Engineering a minibinder against the RNA chaperone Hfq

The target is Hfq from Desulfosporosinus, a bacterial RNA chaperone. The site considered here spans several strands, nearby loops and a short stretch of helix.

Target sequence: MIIKSKLQDAYLDQLQTTKTPVIVHLLSGVQIKGKIIGNDIFTIVLEFEGKQQMLFKQMISTISPLRPVNLMEIQSSQKQGK

Starting binder, 63 residues: SINMTDRETRRLARRMARRIYRYYKRSYPREFRELYGNMTRRETIDLFAQIVYGELRTVLDAQ

Computed backbone of the complex, before any changes:
Amino acid sequence: MIIKSKLQDAYLDQLQTTKTPVIVHLLSGVQIKGKIIGNDIFTIVLEFEGKQQMLFKQMISTISPLRPVNLMEIQSSQKQGK
Amino acid sequence: SINMTDRETRRLARRMARRIYRYYKRSYPREFRELYGNMTRRETIDLFAQIVYGELRTVLDAQ
Repeated sequence: MIIKSKLQDAYLDQLQTTKTPVIVHLLSGVQIKGKIIGNDIFTIVLEFEGKQQMLFKQMISTISPLRPVNLMEIQSSQKQGK
Repeated sequence: SINMTDRETRRLARRMARRIYRYYKRSYPREFRELYGNMTRRETIDLFAQIVYGELRTVLDAQ
């Protein structure tokens, strides 16, 4: 998940803004549950039960939301980014 | 099933942090300066090593 696309940026921003719980799958296969409270070009910050962990995006294979994400909103952002 | 001492884990984390530092600085120089330009190289690598150490602990504790 090191792809620098406008869709990826909008997806992460939406997850952070909506405080959607996620499971982050590390390249190792380990899973970390939490909410995204920080997001920059290189890292995300997850919060779970009052603890925070910063993760390099290069160490992440997948971020899975535990609730549906509004795909129509994401698709609109992608089209506007043309 | 990897057994590493804390000292070994910190040493690996710092080695990885130096590689990440070189990669980001070379590949994304403007973004790197925006985020870390007010920090010395040593301070930045120390921060990156803390991040990597946390990731390594997460993996090692899960086995």

Each trial mutates the best binder so far, called the reference, and its mutations are carried forward only if the variant improves on it. All structures and binding changes are computed by a structure prediction model, not measured.

1. Y24H and F32Y alter aromatic residues in binder helices 1 and 2. The starting design cannot be placed reliably on the target, so their contacts are unknown. Against the target, the pair makes for a worse predicted binder. The variant has no dependable placement either, leaving no structural explanation.

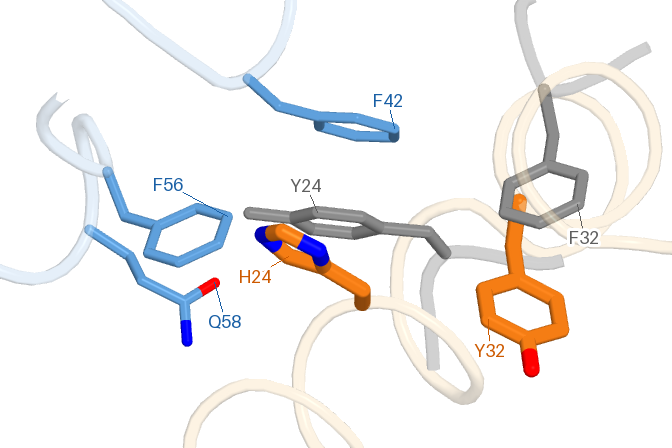
Y24H and F32Y are shown with old side chains in gray, new ones in orange, and target F42, F56 and Q58 in blue. These views use one predicted model apiece and draw its polar contacts as dashes; the discussion ignores those that don't recur across predictions.

2. Y24S puts a small polar residue in helix 1, and I51L shifts a side-chain branch in helix 3. Neither original residue has known contacts. As modelled, the pair is a loss for binding. The docking remains uncertain, and the starting design stays the reference.

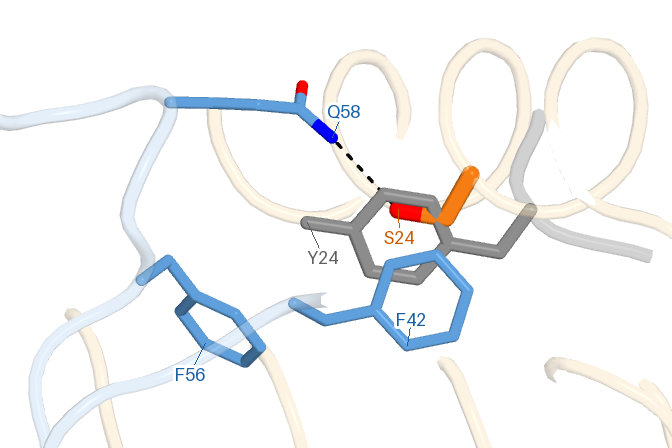
Y24S is shown with target F42, F56 and Q58.

3. T9I and Y23R change two residues of helix 1 whose contacts are likewise unknown. The pair is predicted to be highly favorable for binding, and this variant becomes the reference. The binder now takes a defined position, yet I9 makes no consistent contact and R23 only grazes target Q58. These contacts do not explain so large a gain, which may be indirect.

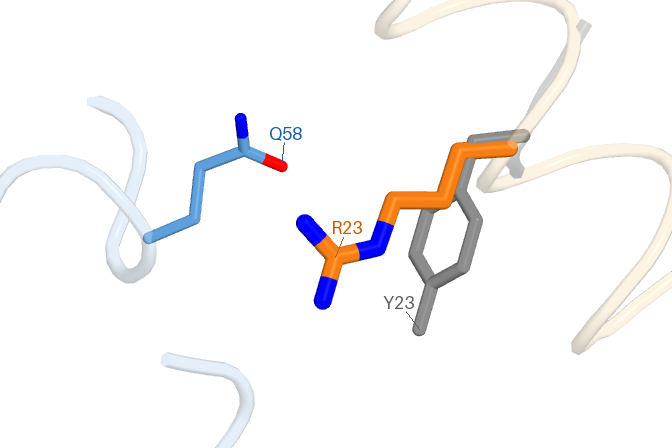
Y23R is shown with target Q58.

4. Y24L and Y28L replace two tyrosines with leucine. Binder Y24 lies against target I2, F42, F56 and Q58, hydrogen bonding to Q58. Y28, in the following loop, meets target I2, K4, I41 and F42, hydrogen bonding to K4. The predicted consequence is greatly weakened binding. Reliable docking is lost, perhaps because removing both rings and both hydroxyls leaves this region too little to hold on with.

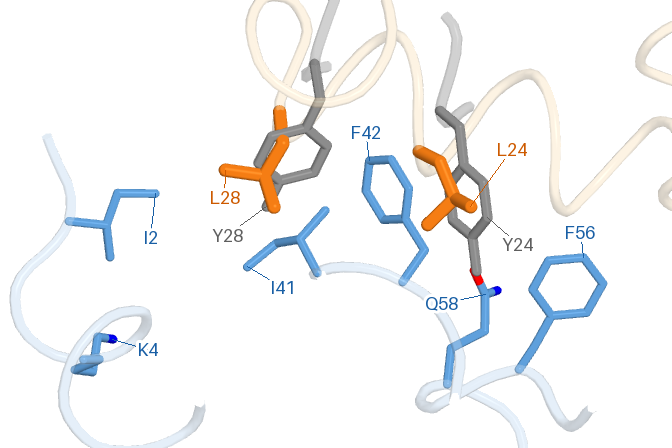
Y24L and Y28L are shown with target I2, K4, I41, F42, F56 and Q58.

5. Y24L is now paired with E55Y. Binder Y24 has the contacts just described, while E55 in helix 3 touches target L55 and M59 and hydrogen bonds to the backbone of target F56. The binder is now expected to bind far more readily, and it becomes the reference. L24 touches only target F42, and Y55 rests on target L26 and M59. Binder V52 also reaches target M59, while Y28 leaves target I41 and gains a hydrogen bond to the backbone of target I2. A ring plausibly suits the nonpolar patch by position 55 better than a carboxylate, although neither mutation is tested alone.

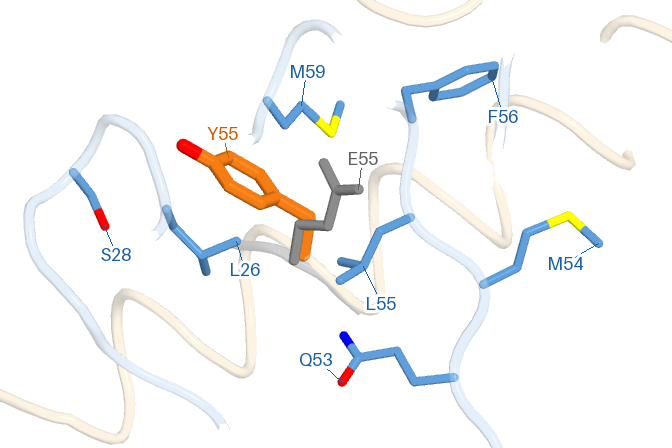
E55Y is shown with target residues including L26, L55, F56 and M59.

6. L35I changes a helix 2 residue touching target D40 and F42, and I51Y enlarges one lying on target M54, L55 and F56. This form is predicted to perform far worse than the reference. I35 keeps the same partners, Y51 trades target L55 for T43, and binder Y28 loses its hydrogen bond. Tyrosine may be too bulky to sit against this target strand without shifting the binder.

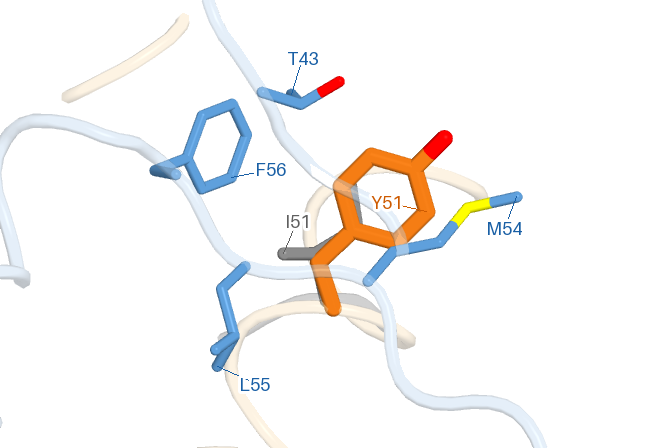
I51Y is shown with target T43, M54, L55 and F56.

7. F32Y adds a hydroxyl to a ring that grazes target F42, and V52I extends a helix 3 side chain touching target F56 and M59. Together they make for a far worse predicted binder. Both new residues keep the old partners, so the contacts do not explain the drop.

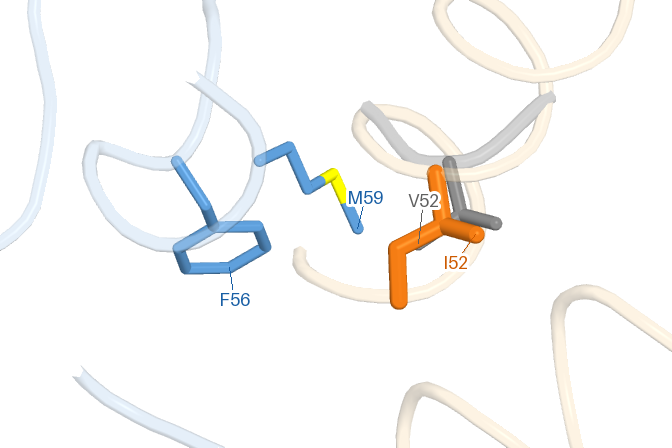
V52I is shown with target F56 and M59.

8. I20L reshapes a helix 1 contact with target F56, and V52Y places a ring where valine meets target F56 and M59. In the model, the pair is a loss for binding. Those contacts persist, but binder Y28 picks up target K4 and loses its bond to target I2. Altered packing around the target's F56 may displace the binder's loop.

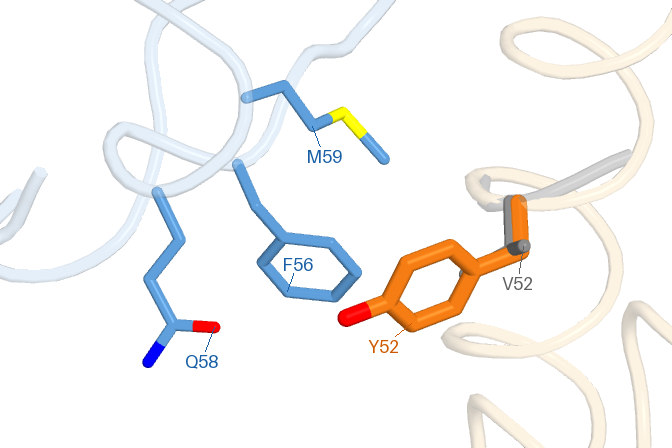
V52Y is shown with target F56, Q58 and M59.

9. L24E introduces a charge where leucine touches target F42, and V59A trims a helix 3 residue resting on target S28. The pair is computed to be highly unfavorable for binding. The binder can no longer be placed with confidence. Burying a carboxylate beside phenylalanine is probably costly, although the smaller alanine may also contribute.

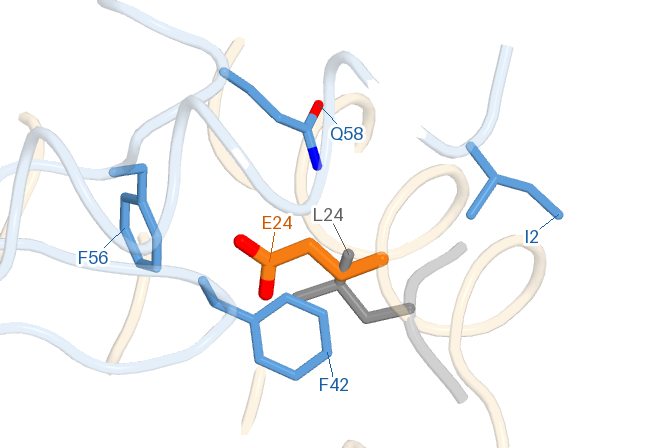
L24E is shown with target I2, F42, F56 and Q58.

10. L24Q and F32L change two neighbors of target F42, which binder L24 lies against and F32 only brushes. The expected consequence is weakened binding. Both replacements keep those contacts, and binder I20 and Y28 reach target Q58 and I41, respectively. However, Y28 loses its hydrogen bond and binder I51 leaves target L55, suggesting a less favorable seating overall.

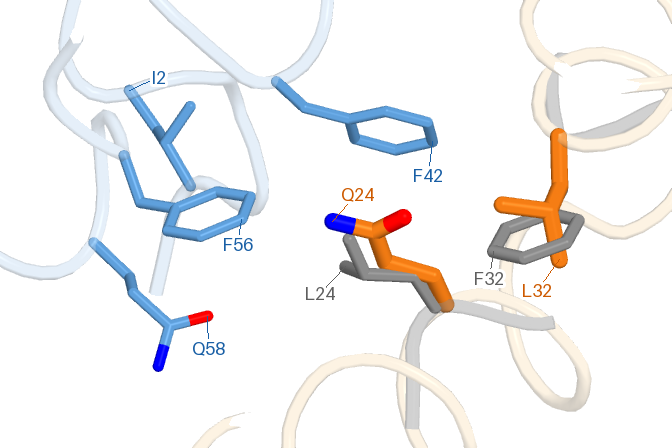
L24Q and F32L are shown with target I2, F42, F56 and Q58.

11. L24F and E31W install aromatic rings where leucine touches target F42 and a helix 2 glutamate touches target I41. The binder is now predicted to bind far less readily. F24 adds contacts with target F56 and Q58, and W31 stays on target I41, but the hydrogen bond from binder Y28 disappears. Added bulk on both sides of the loop may push it out of position.

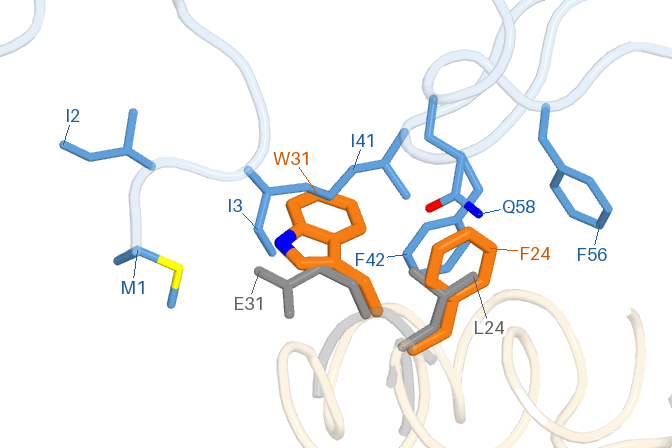
L24F and E31W are shown with target residues including I2, I41, F42, F56 and Q58.

12. V52Y and V59I enlarge two valines, the first touching target F56 and M59 and the second target S28. In the prediction, this form performs worse than the reference. Y52 keeps its partners, I59 moves to target V30, and binder Y28 meets target I3 while losing its bond to I2. Both V52Y variants lose this bond, hinting that crowding at position 52 is felt across the interface.

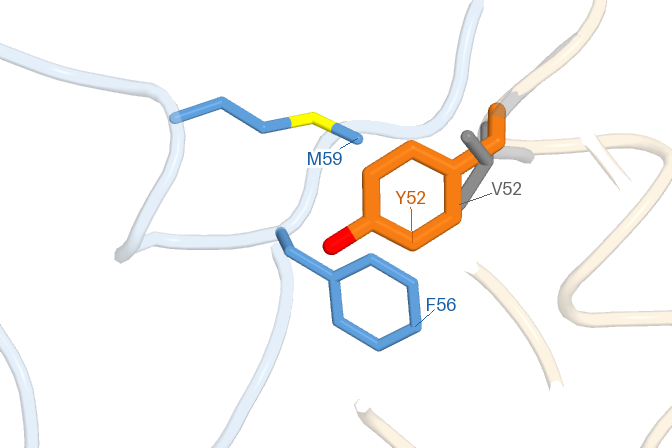
V52Y is shown with target F56 and M59.

13. L35F enlarges the residue on target D40 and F42, and G54M adds a side chain to a helix 3 glycine whose backbone hydrogen bonds to target Q53. They make for a far worse binder in the model. That backbone bond survives, but F35 trades target F42 for I41. Binder E31 forms a salt bridge with target K4, and Y28 touches the same lysine but loses its bond to target I2. The new interactions apparently fail to compensate.

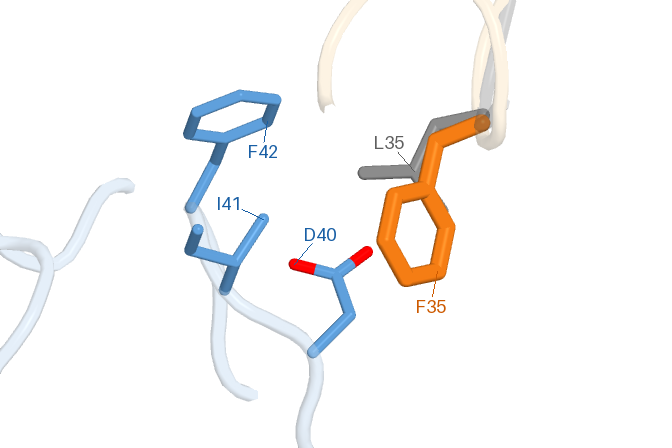
L35F is shown with target D40, I41 and F42.

14. Y28F removes the hydroxyl from the tyrosine that touches target I2 and F42 and bonds to the I2 backbone. T58H replaces a helix 3 threonine that touches target I32 and hydrogen bonds to target Q53. The pair is a large predicted loss for binding. F28 keeps the packing without the bond, while H58 retains both interactions and also presses on Q53. Binder A62 leaves target V30. The missing hydroxyl, a displaced helix end or both could be responsible.

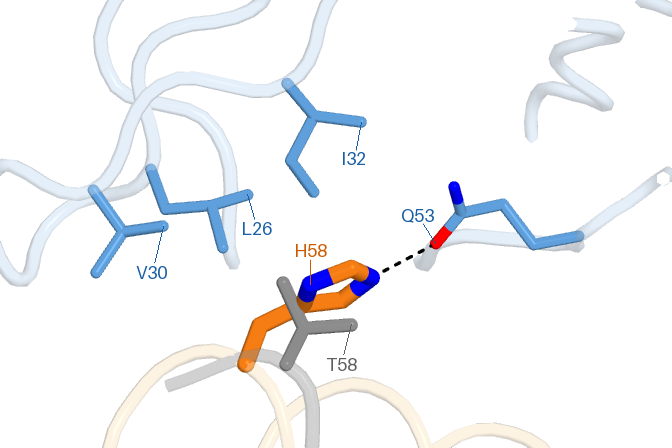
T58H is shown with target L26, V30, I32 and Q53.

15. Y28V shrinks the loop residue on target I2 and F42, and Y55W enlarges the ring on target L26 and M59. The combination is modelled as highly unfavorable for binding. No reliable complex emerges. Valine lacks tyrosine's reach and hydroxyl, and tryptophan may fit poorly, but their effects cannot be separated.

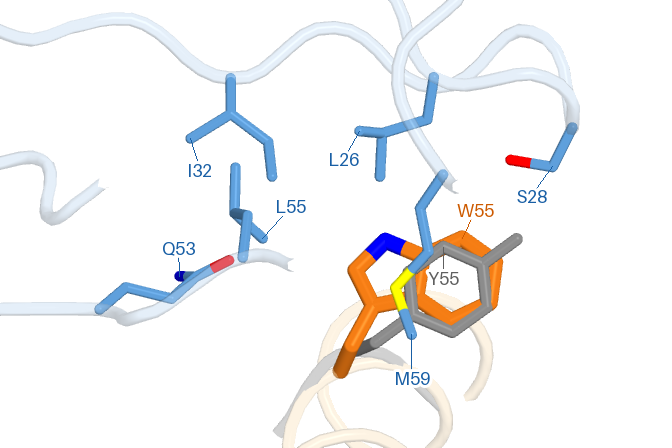
Y55W is shown with target residues including L26, Q53, L55 and M59.

16. Y28D puts a short acidic residue where tyrosine meets target I2 and F42, and V59A shortens the side chain on target S28. The computed consequence is greatly weakened binding. The docking becomes uncertain, plausibly because aspartate cannot cover nonpolar side chains as a ring does. V59A also appears in trial 9 and may share the blame.

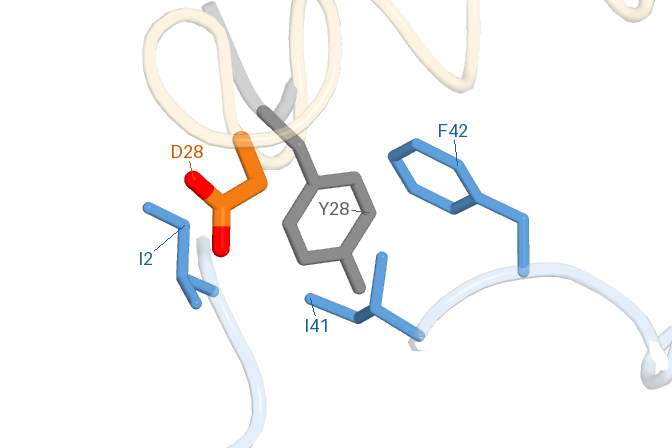
Y28D is shown with target I2, I41 and F42.

17. L24Y restores tyrosine where leucine touches target F42, and I51V shortens the residue on target M54, L55 and F56. The binder is expected to bind about as before, so the reference stays. Y24 regains target I2, F56 and Q58, including the Q58 hydrogen bond. V51 keeps its partners, binder I20 reaches target Q58, and F32 settles against target F42. Either both mutations are tolerated or their effects cancel.

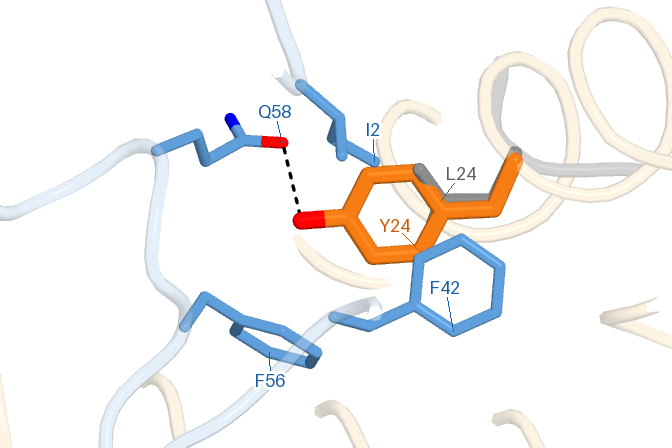
L24Y is shown with target I2, F42, F56 and Q58.

18. F32Y modifies the ring that brushes target F42, and Y55L replaces the ring on target L26 and M59. This form is predicted to perform far worse than the reference. It has no dependable placement. Leucine may cover the patch less well than tyrosine, but F32Y also accompanies the losses in trials 1 and 7, so the cause is unresolved.

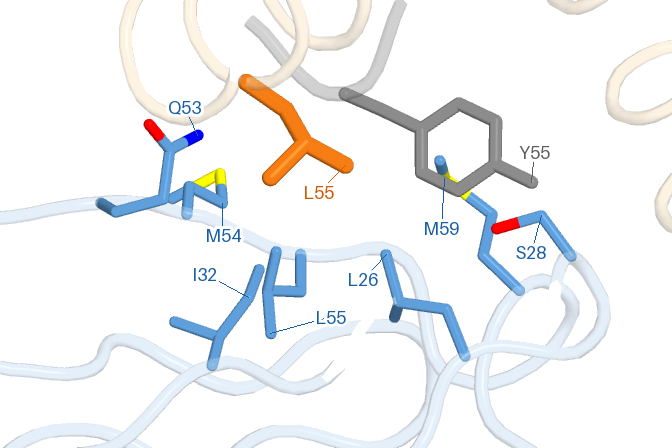
Y55L is shown with target residues including L26, Q53, L55 and M59.

19. Y36T removes a helix 2 ring from target F42, and V52L lengthens the residue on target F56 and M59. Against the target, they make for a far worse predicted binder. T36 has no lasting contact, and L52 keeps only target F56. Binder I20 gains target Q58, but I51 leaves target L55 and Y28 loses its hydrogen bond. Poorer packing around both target phenylalanines is a likely cause.

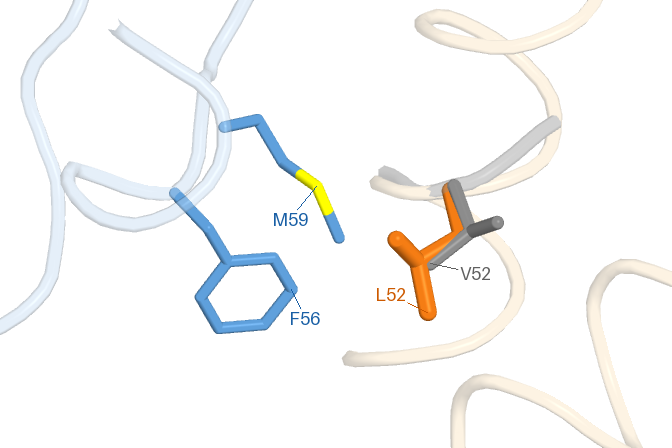
V52L is shown with target F56 and M59.

The best design is that of trial 5, carrying T9I, Y23R, Y24L and E55Y. It has a confidently modelled interface and is predicted to bind far better than the start.

Final binder: SINMTDREIRRLARRMARRIYRRLKRSYPREFRELYGNMTRRETIDLFAQIVYGYLRTVLDAQ

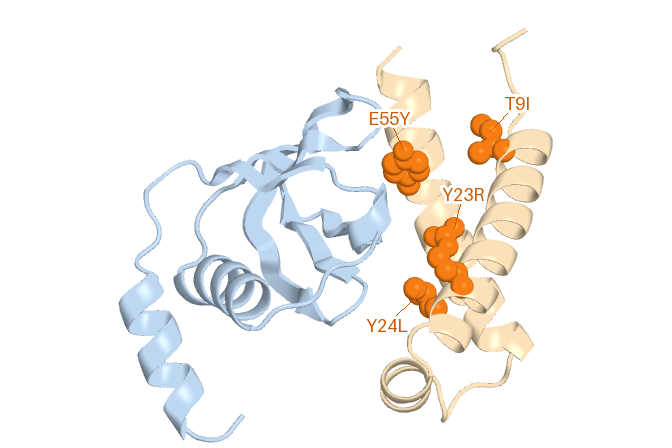
The final complex shows the target in pale blue and the binder in pale orange, with T9I, Y23R, Y24L and E55Y as orange spheres.

The predictions favor a binder that covers target F42 and F56 with closely fitting, largely nonpolar side chains. Binder L24, Y28, L35 and Y36 surround the former, and I20, F48, I51 and V52 the latter. Tyrosine is favored at position 55, over target L26 and M59, and at position 28, where it combines packing with a hydrogen bond to the target's I2 backbone. Many poorer variants lose that bond. Polar contacts complete the interface, with binder R23 bonding to target Q58, and binder T58 and the G54 backbone to target Q53.

Position 24 appears to accept leucine or tyrosine, and position 51 isoleucine or valine. Because all mutations come in pairs, individual preferences remain inferences. With that caution, the predictions favor keeping F32, Y36 and V59, and avoiding a negative charge at position 24 or 28, replacement of Y28 or Y55, and extra bulk at positions 31, 35, 51, 52, 54 and 58.